# Mutating a helical minibinder against a DPANN rRNA metabolism protein

The target is an rRNA metabolism protein from the DPANN group of archaea, possibly a single domain of it.

Target sequence: MVYVIARKKAAGKNFEVSVDFDEAMKFKKGEGDITAALNSNGIYDDVDKGTIASNDDLKAGFGTADLYDVAKKIIKEGELQKPQEFRDAEREKRIKKVVDLIIRNAVDQHGNPYTEERIRRALQEVHYHFDNRPAEVQMTEAVEKIKPIIPISIQIKKIRITIPAQYTGQIYGVLQDYTKESEEWKNNGDLEVILLIPAGMQLDFYDRINSVTHGAAQSEDISE

Starting binder, 64 residues: SREEIYRRLEAISQRYIARKEALLERIYEAEKEGDVEDARRADALFAEVQAAQIEVGALMDELQ

Predicted structure:
Amino acid sequence: MVYVIARKKAAGKNFEVSVDFDEAMKFKKGEGDITAALNSNGIYDDVDKGTIASNDDLKAGFGTADLYDVAKKIIKEGELQKPQEFRDAEREKRIKKVVDLIIRNAVDQHGNPYTEERIRRALQEVHYHFDNRPAEVQMTEAVEKIKPIIPISIQIKKIRITIPAQYTGQIYGVLQDYTKESEEWKNNGDLEVILLIPAGMQLDFYDRINSVTHGAAQSEDISE
Amino acid sequence: SREEIYRRLEAISQRYIARKEALLERIYEAEKEGDVEDARRADALFAEVQAAQIEVGALMDELQ
Repeated sequence: MVYVIARKKAAGKNFEVSVDFDEAMKFKKGEGDITAALNSNGIYDDVDKGTIASNDDLKAGFGTADLYDVAKKIIKEGELQKPQEFRDAEREKRIKKVVDLIIRNAVDQHGNPYTEERIRRALQEVHYHFDNRPAEVQMTEAVEKIKPIIPISIQIKKIRITIPAQYTGQIYGVLQDYTKESEEWKNNGDLEVILLIPAGMQLDFYDRINSVTHGAAQSEDISE
Repeated sequence: SREEIYRRLEAISQRYIARKEALLERIYEAEKEGDVEDARRADALFAEVQAAQIEVGALMDELQ
């Protein structure tokens, strides 16, 4: 149970309430109960100073002086202070997502995947700084940064796929998720594409193709 | 000449292929936007253009 301040500016003035962080987050997402979220018995100009907001100021800012109605608006529409534990958990989730992608898509000099511990240690050694960019972008960048200290590479497979004409209209959306090296439309309407696919995505790719084509697509790994 | 007819068919085939690709892009974008009616309309047009491209392709194969 961690109490934080939710605040909102209305009618040129700041209004604050003390709330349970977890319950306020639930309420902000449309779940939970406002009475479980509230820690304070009133709406404040400043919680730390203990200055209670006047009824006139509340009516001017929110159209009501009712505690629960005002608190709901402050939590839903205002800023919710984030505790350190929450920020740390979000950061760890982001890091783990990138690390898991590296494990899935990168190999050592013998073609074996690295362990999570080994990858995390390499990233720490190069002082890699994780941010809010897509995990796939960070995976590629991170692998390049740790290459000087461990023999690591992203393994790419080159796959030739022949799609029967009857499925070509349905397959296009699937193919957009992958890097296309070439494509050729055959006279009978069949579509041949060559794709560059990370090795960790290869099984998922085949499952998607087979699902759309009912197993009628022909594929060949031409990486070498 | 036979070679000239083949070249004309090949040009027609390439125009159909270009149109098929444009329709596929239209289907993809319509589905992303949730525009079910435009996606269905573009899919119907794709099927028509594909049938024409295959017919031209069969003629090209006969000339080889």

All structures here are computed, and changes in binding are judged by a prediction model's score for the interface rather than by experiment.

The binder lays two helices across a helix and neighboring strands of the target. From helix 1, I17, K20 and L24 surround the target's W185, and E21 hydrogen-bonds to it while sitting near the target's E183. Binder E25 and Y28 meet target Y172. From helix 2, F46 rests on target G169 and W185, while Q50, Q53, I54 and D61 reach target A165, T168 and the turn from K186 to G189.

## Round 1: S13R/I27Y

S13R/I27Y is predicted to bind more weakly than the starting design. Neither helix 1 position holds a steady contact beforehand. R13 gains hydrogen bonds to the target's N187 and W185 backbone, while Y27 finds no partner. Elsewhere, binder Q53 gains a bond to the N187 backbone, but Y28 loses target Q176 and Q50 stops packing against A165. These losses may outweigh the gains, and the start remains the working design.

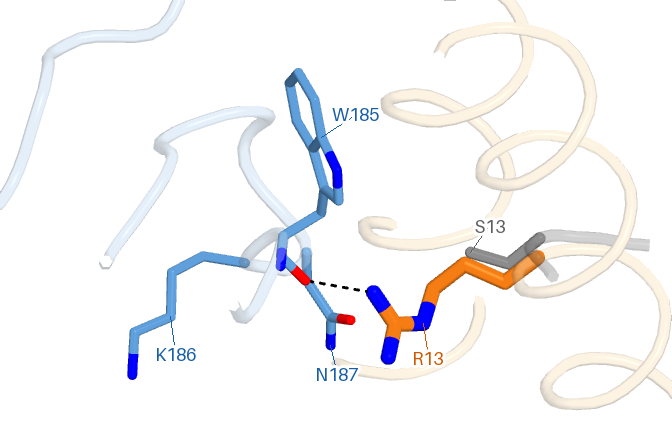
S13R near target W185, K186 and N187, with the old side chain gray, the new one orange and target residues blue. Here and below, any dashes link polar atoms that lie close in one sampled model; the discussion ignores those that don't recur across predictions.

## Round 2: Q50F/I54T

Predicted affinity falls sharply with Q50F/I54T. The model cannot place the variant reliably, so only the old contacts offer clues. On helix 2, Q50 hydrogen-bonds to target T168 and the A165 backbone, which a phenylalanine side chain cannot do. Threonine also offers less nonpolar surface than I54 to target N188 and G189.

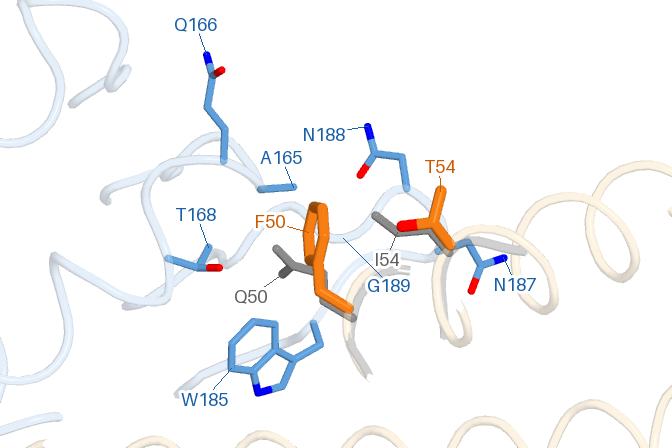
Q50F/I54T overlaid on the earlier pose, with target A165, T168, N188 and G189.

## Round 3: E21F/I54Y

E21F/I54Y is far inferior by the score, and its placement is uncertain. F21 removes a likely repulsion from target E183, but also the hydrogen bond to W185. Y54 brings a large ring to the turn where isoleucine fits. Either mutation could be responsible.

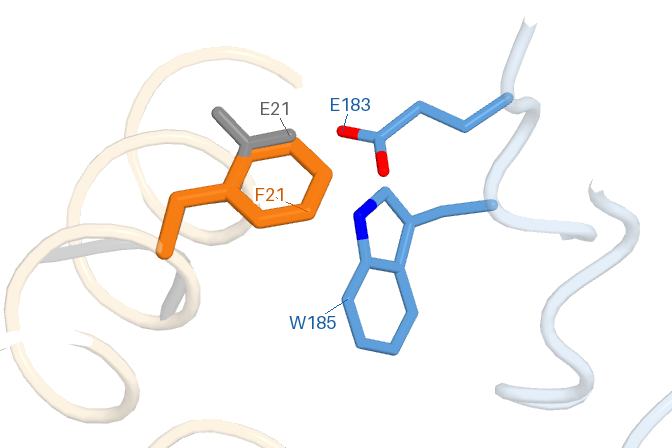
E21F overlaid on the earlier pose, with target E183 and W185.

## Round 4: E25M/G57L

E25M/G57L is predicted to bind much worse, with no dependable binding geometry. Methionine cannot reproduce the hydrogen bond from E25 to target Y172. On helix 2, G57 only grazes target N187, and leucine may need more room than that spot allows.

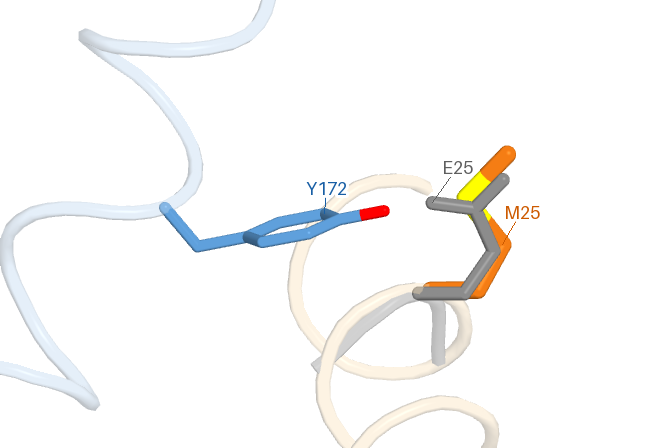
E25M overlaid on the earlier pose, with target Y172.

## Round 5: K20E/E21Y

With K20E/E21Y, predicted affinity drops steeply and the pose is unresolved. K20 normally lies against target W185, an aromatic surface that suits lysine's long chain and probably suits a shorter, acidic glutamate less. The tyrosine at 21 also replaces a glutamate that hydrogen-bonds to that tryptophan.

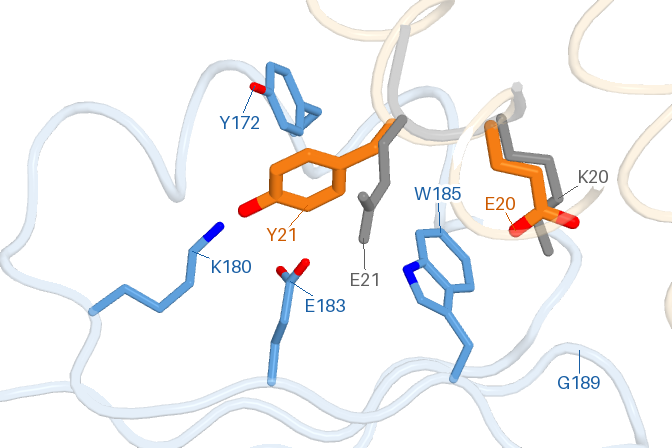
K20E/E21Y overlaid on the earlier pose, with target Y172, E183 and W185.

## Round 6: L24F/F46T

L24F/F46T is predicted to bind far more weakly, and the model settles on no clear arrangement. L24 sits among target G169, Y172 and W185, where a ring may be too bulky. Meanwhile, T46 gives up the broad face with which F46 covers G169 and W185.

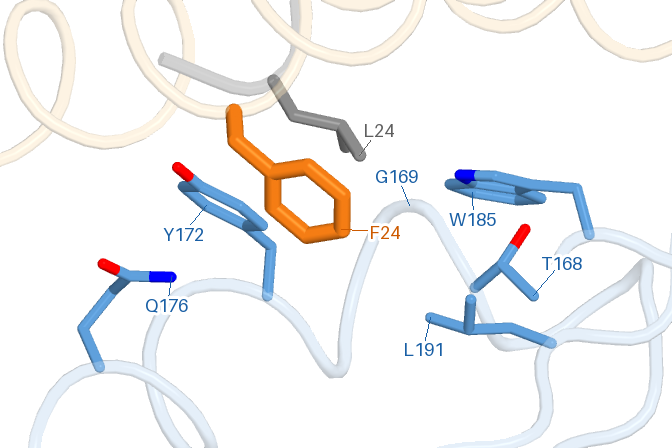
L24F overlaid on the earlier pose, with target G169, Y172 and W185.

## Round 7: K20R/E25K

The score puts K20R/E25K far below the working design, without a trustworthy pose. Arginine keeps the charge beside target W185 but has a wider tip. K25 reverses the charge of a residue that both touches and hydrogen-bonds to target Y172. Both replacements of E25 accompany large losses, though neither is tested alone.

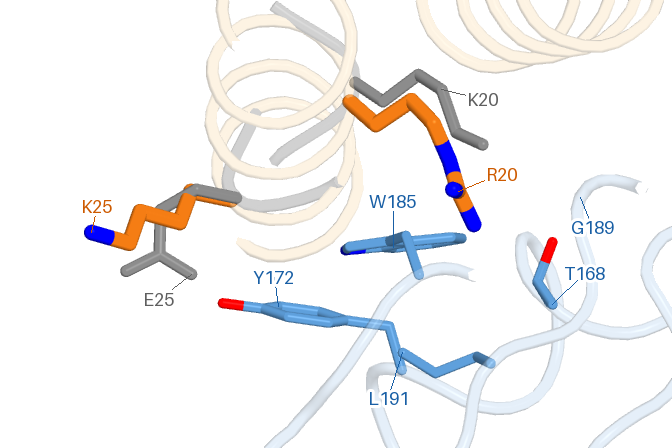
K20R/E25K overlaid on the earlier pose, with target Y172 and W185.

## Round 8: I17L/Y28F

I17L/Y28F is predicted to bind much more weakly, and its position on the target is unclear. L17 shifts the branch point of a side chain touching target W185. F28 removes the hydroxyl from a ring lying along target Y172, G173 and Q176. These contacts do not explain such a large effect from conservative mutations.

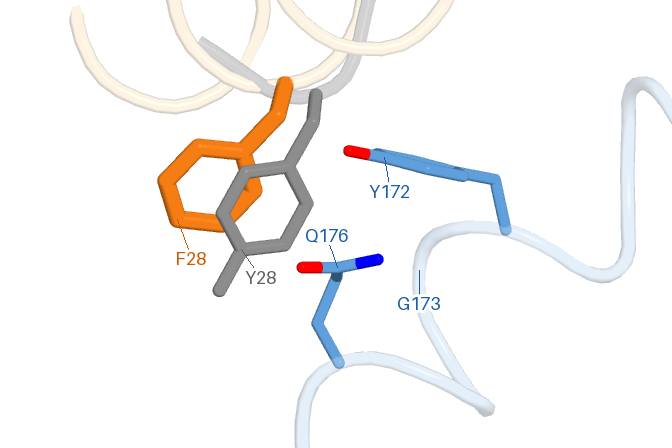
Y28F overlaid on the earlier pose, with target Y172, G173 and Q176.

## Round 9: L24M/D61N

Predicted affinity falls a long way with L24M/D61N, which yields no reliable complex. Methionine puts a longer chain among target G169, Y172 and W185. N61 removes the charge from helix 2's hydrogen-bond partner for target N187. The starting design is still the working design.

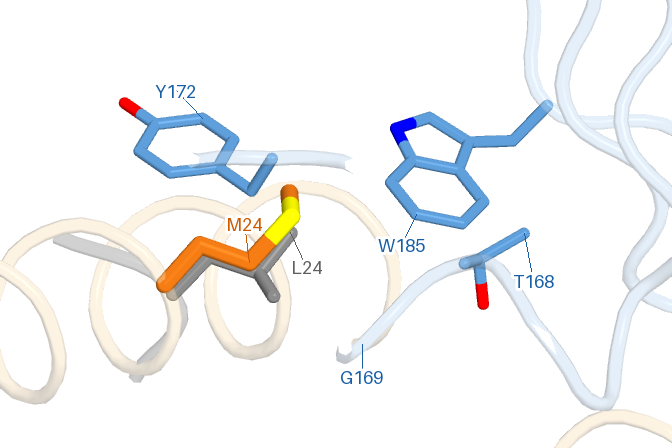
L24M overlaid on the earlier pose, with target G169, Y172 and W185.

## Round 10: S13Q/E21K

S13Q/E21K is predicted to bind more tightly and becomes the working design. Q13 forms a hydrogen bond to target N187, which serine does not reach. K21 turns the like-charge pairing with target E183 into a salt bridge, and lies against W185 instead of hydrogen-bonding to it. The charge reversal is an attractive explanation, since the neutral rings tried at 21 cannot supply that bridge, but Q13 may contribute too.

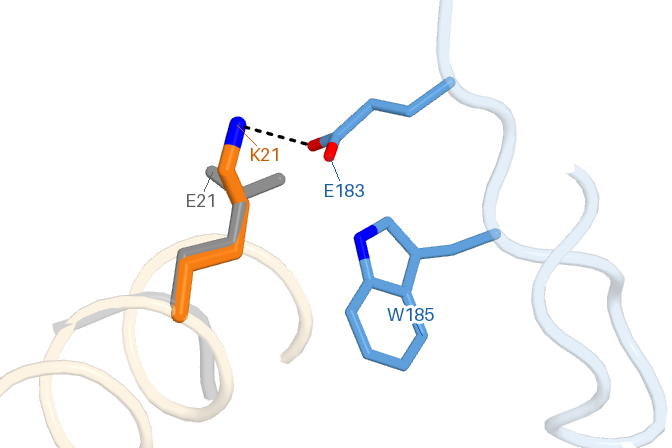
E21K with target E183 and W185.

## Round 11: Q13R/K20L

Q13R/K20L leaves predicted affinity about level, so the working design stays. R13 keeps the bond to target N187 and adds one to the W185 backbone. L20 rests on W185 as lysine does, suggesting that nonpolar contact matters more than positive charge here. Binder F46 regains contact with W185, while Y28 loses target Q176.

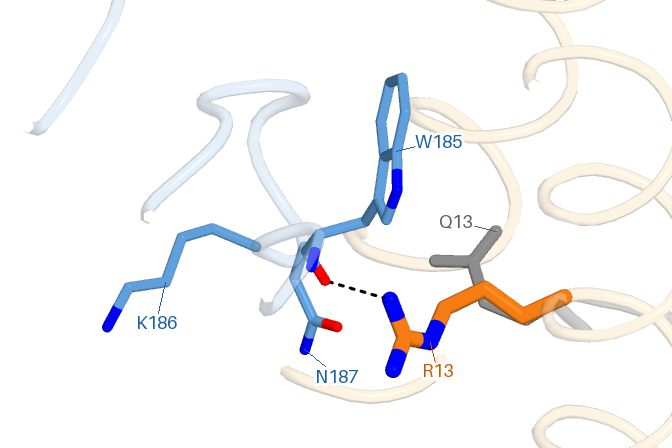
Q13R with target W185, K186 and N187.

## Round 12: F46L/D61N

F46L/D61N is predicted to bind far worse than the working design. F46 covers target T168 and G169, whereas L46 only brushes G169. N61 keeps the hydrogen bond to target N187 but no longer nestles against it. Glycine leaves the target helix's backbone exposed, and a flat ring probably covers it better than leucine can.

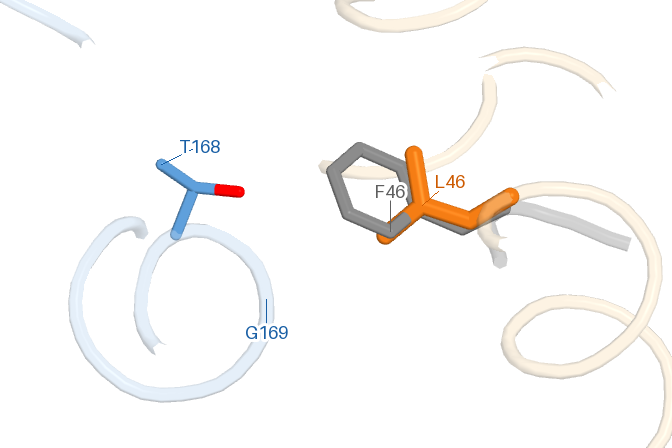
F46L with target T168 and G169.

## Round 13: K21M/F46L

K21M/F46L is greatly inferior by the score and cannot be positioned with confidence. Methionine could still lie against target W185, but cannot form a salt bridge with E183. L46 again removes the ring from target T168 and G169. Every variant lacking F46 does badly in the predictions, although each carries a second mutation.

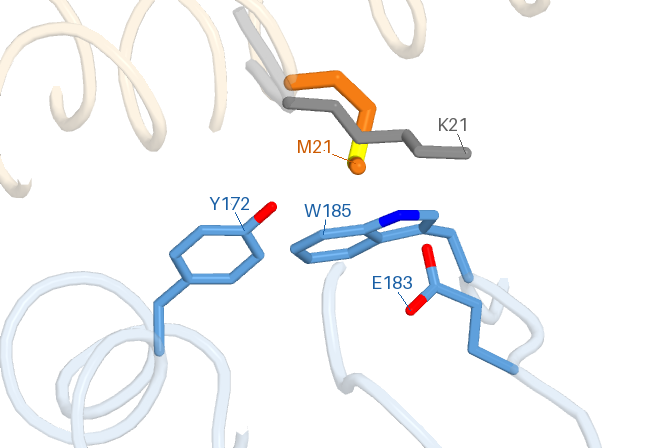
K21M overlaid on the earlier pose, with target Y172, E183 and W185.

## Round 14: L24G/Q53F

Predicted affinity rises with L24G/Q53F, and both mutations join the working design. F53 trades glutamine's hydrogen bond to the target's K186 backbone for broad contact with W185, K186, N187 and G189. G24 gives up leucine's packing and only skims target G169, Y172 and G173.

Nearby contacts rearrange: binder K21 reaches target Y172, I27 reaches G169, and Y28 moves from Y172 and Q176 toward V174. Binder Q50 stops packing against A165. Removing the side chain at 24 may let helix 1 settle differently, consistent with the losses when phenylalanine or methionine sits there. The new ring could also account for the gain.

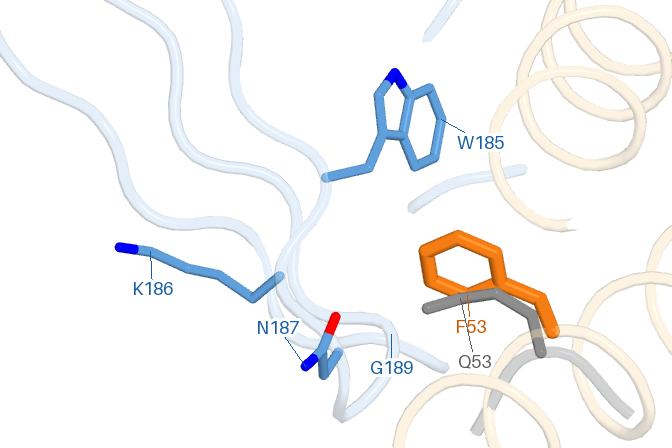
Q53F with target W185, K186, N187 and G189.

## Round 15: I17F/I27V

I17F/I27V is predicted to bind much more weakly, with no well-defined pose, and is not kept. A ring at 17 may crowd target W185, and with leucine also faring poorly, isoleucine's shape may matter. Valine shortens the side chain at 27 that now touches target G169.

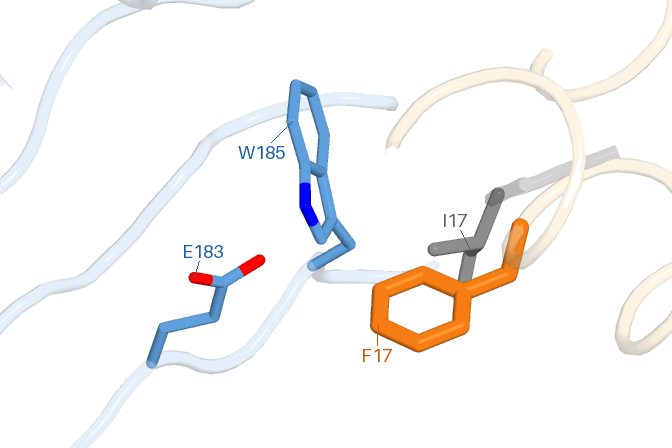
I17F overlaid on the earlier pose, with target E183 and W185.

## The final design

The best design overall is S13Q/E21K/L24G/Q53F. It is predicted to bind far better than the start, with a confidently modelled interface.

Final sequence: SREEIYRRLEAIQQRYIARKKALGERIYEAEKEGDVEDARRADALFAEVQAAFIEVGALMDELQ

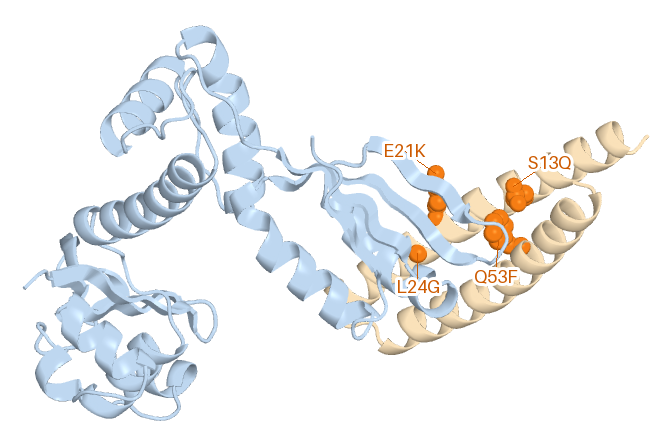
The final complex, with the target pale blue, the binder pale orange and side chains that differ from the start as orange spheres.

## What this target wants

The predictions favor a binder that surrounds the target's W185 with I17, a lysine or leucine at 20, and F53, whose ring extends over the adjoining turn alongside I54. They favor K21 opposite the acidic E183, and hydrogen-bonding side chains at 13 and 61 for target N187.

Along the target helix, they favor F46 over T168 and G169, I27 against G169, E25 against Y172, and glycine at 24. Polar groups complete the interface: Q50 bonds to target T168 and the A165 and G189 backbones, D43 to Q170, and Y28 to D177 and R208 while its ring lies on G173 and V174.

The predictions argue against acidic or neutral residues at 21, extra bulk at 24 or 57, smaller side chains at 46, and replacing I17, E25, Y28, Q50 or I54. Because every mutation comes in a pair, these single-position preferences remain inferences.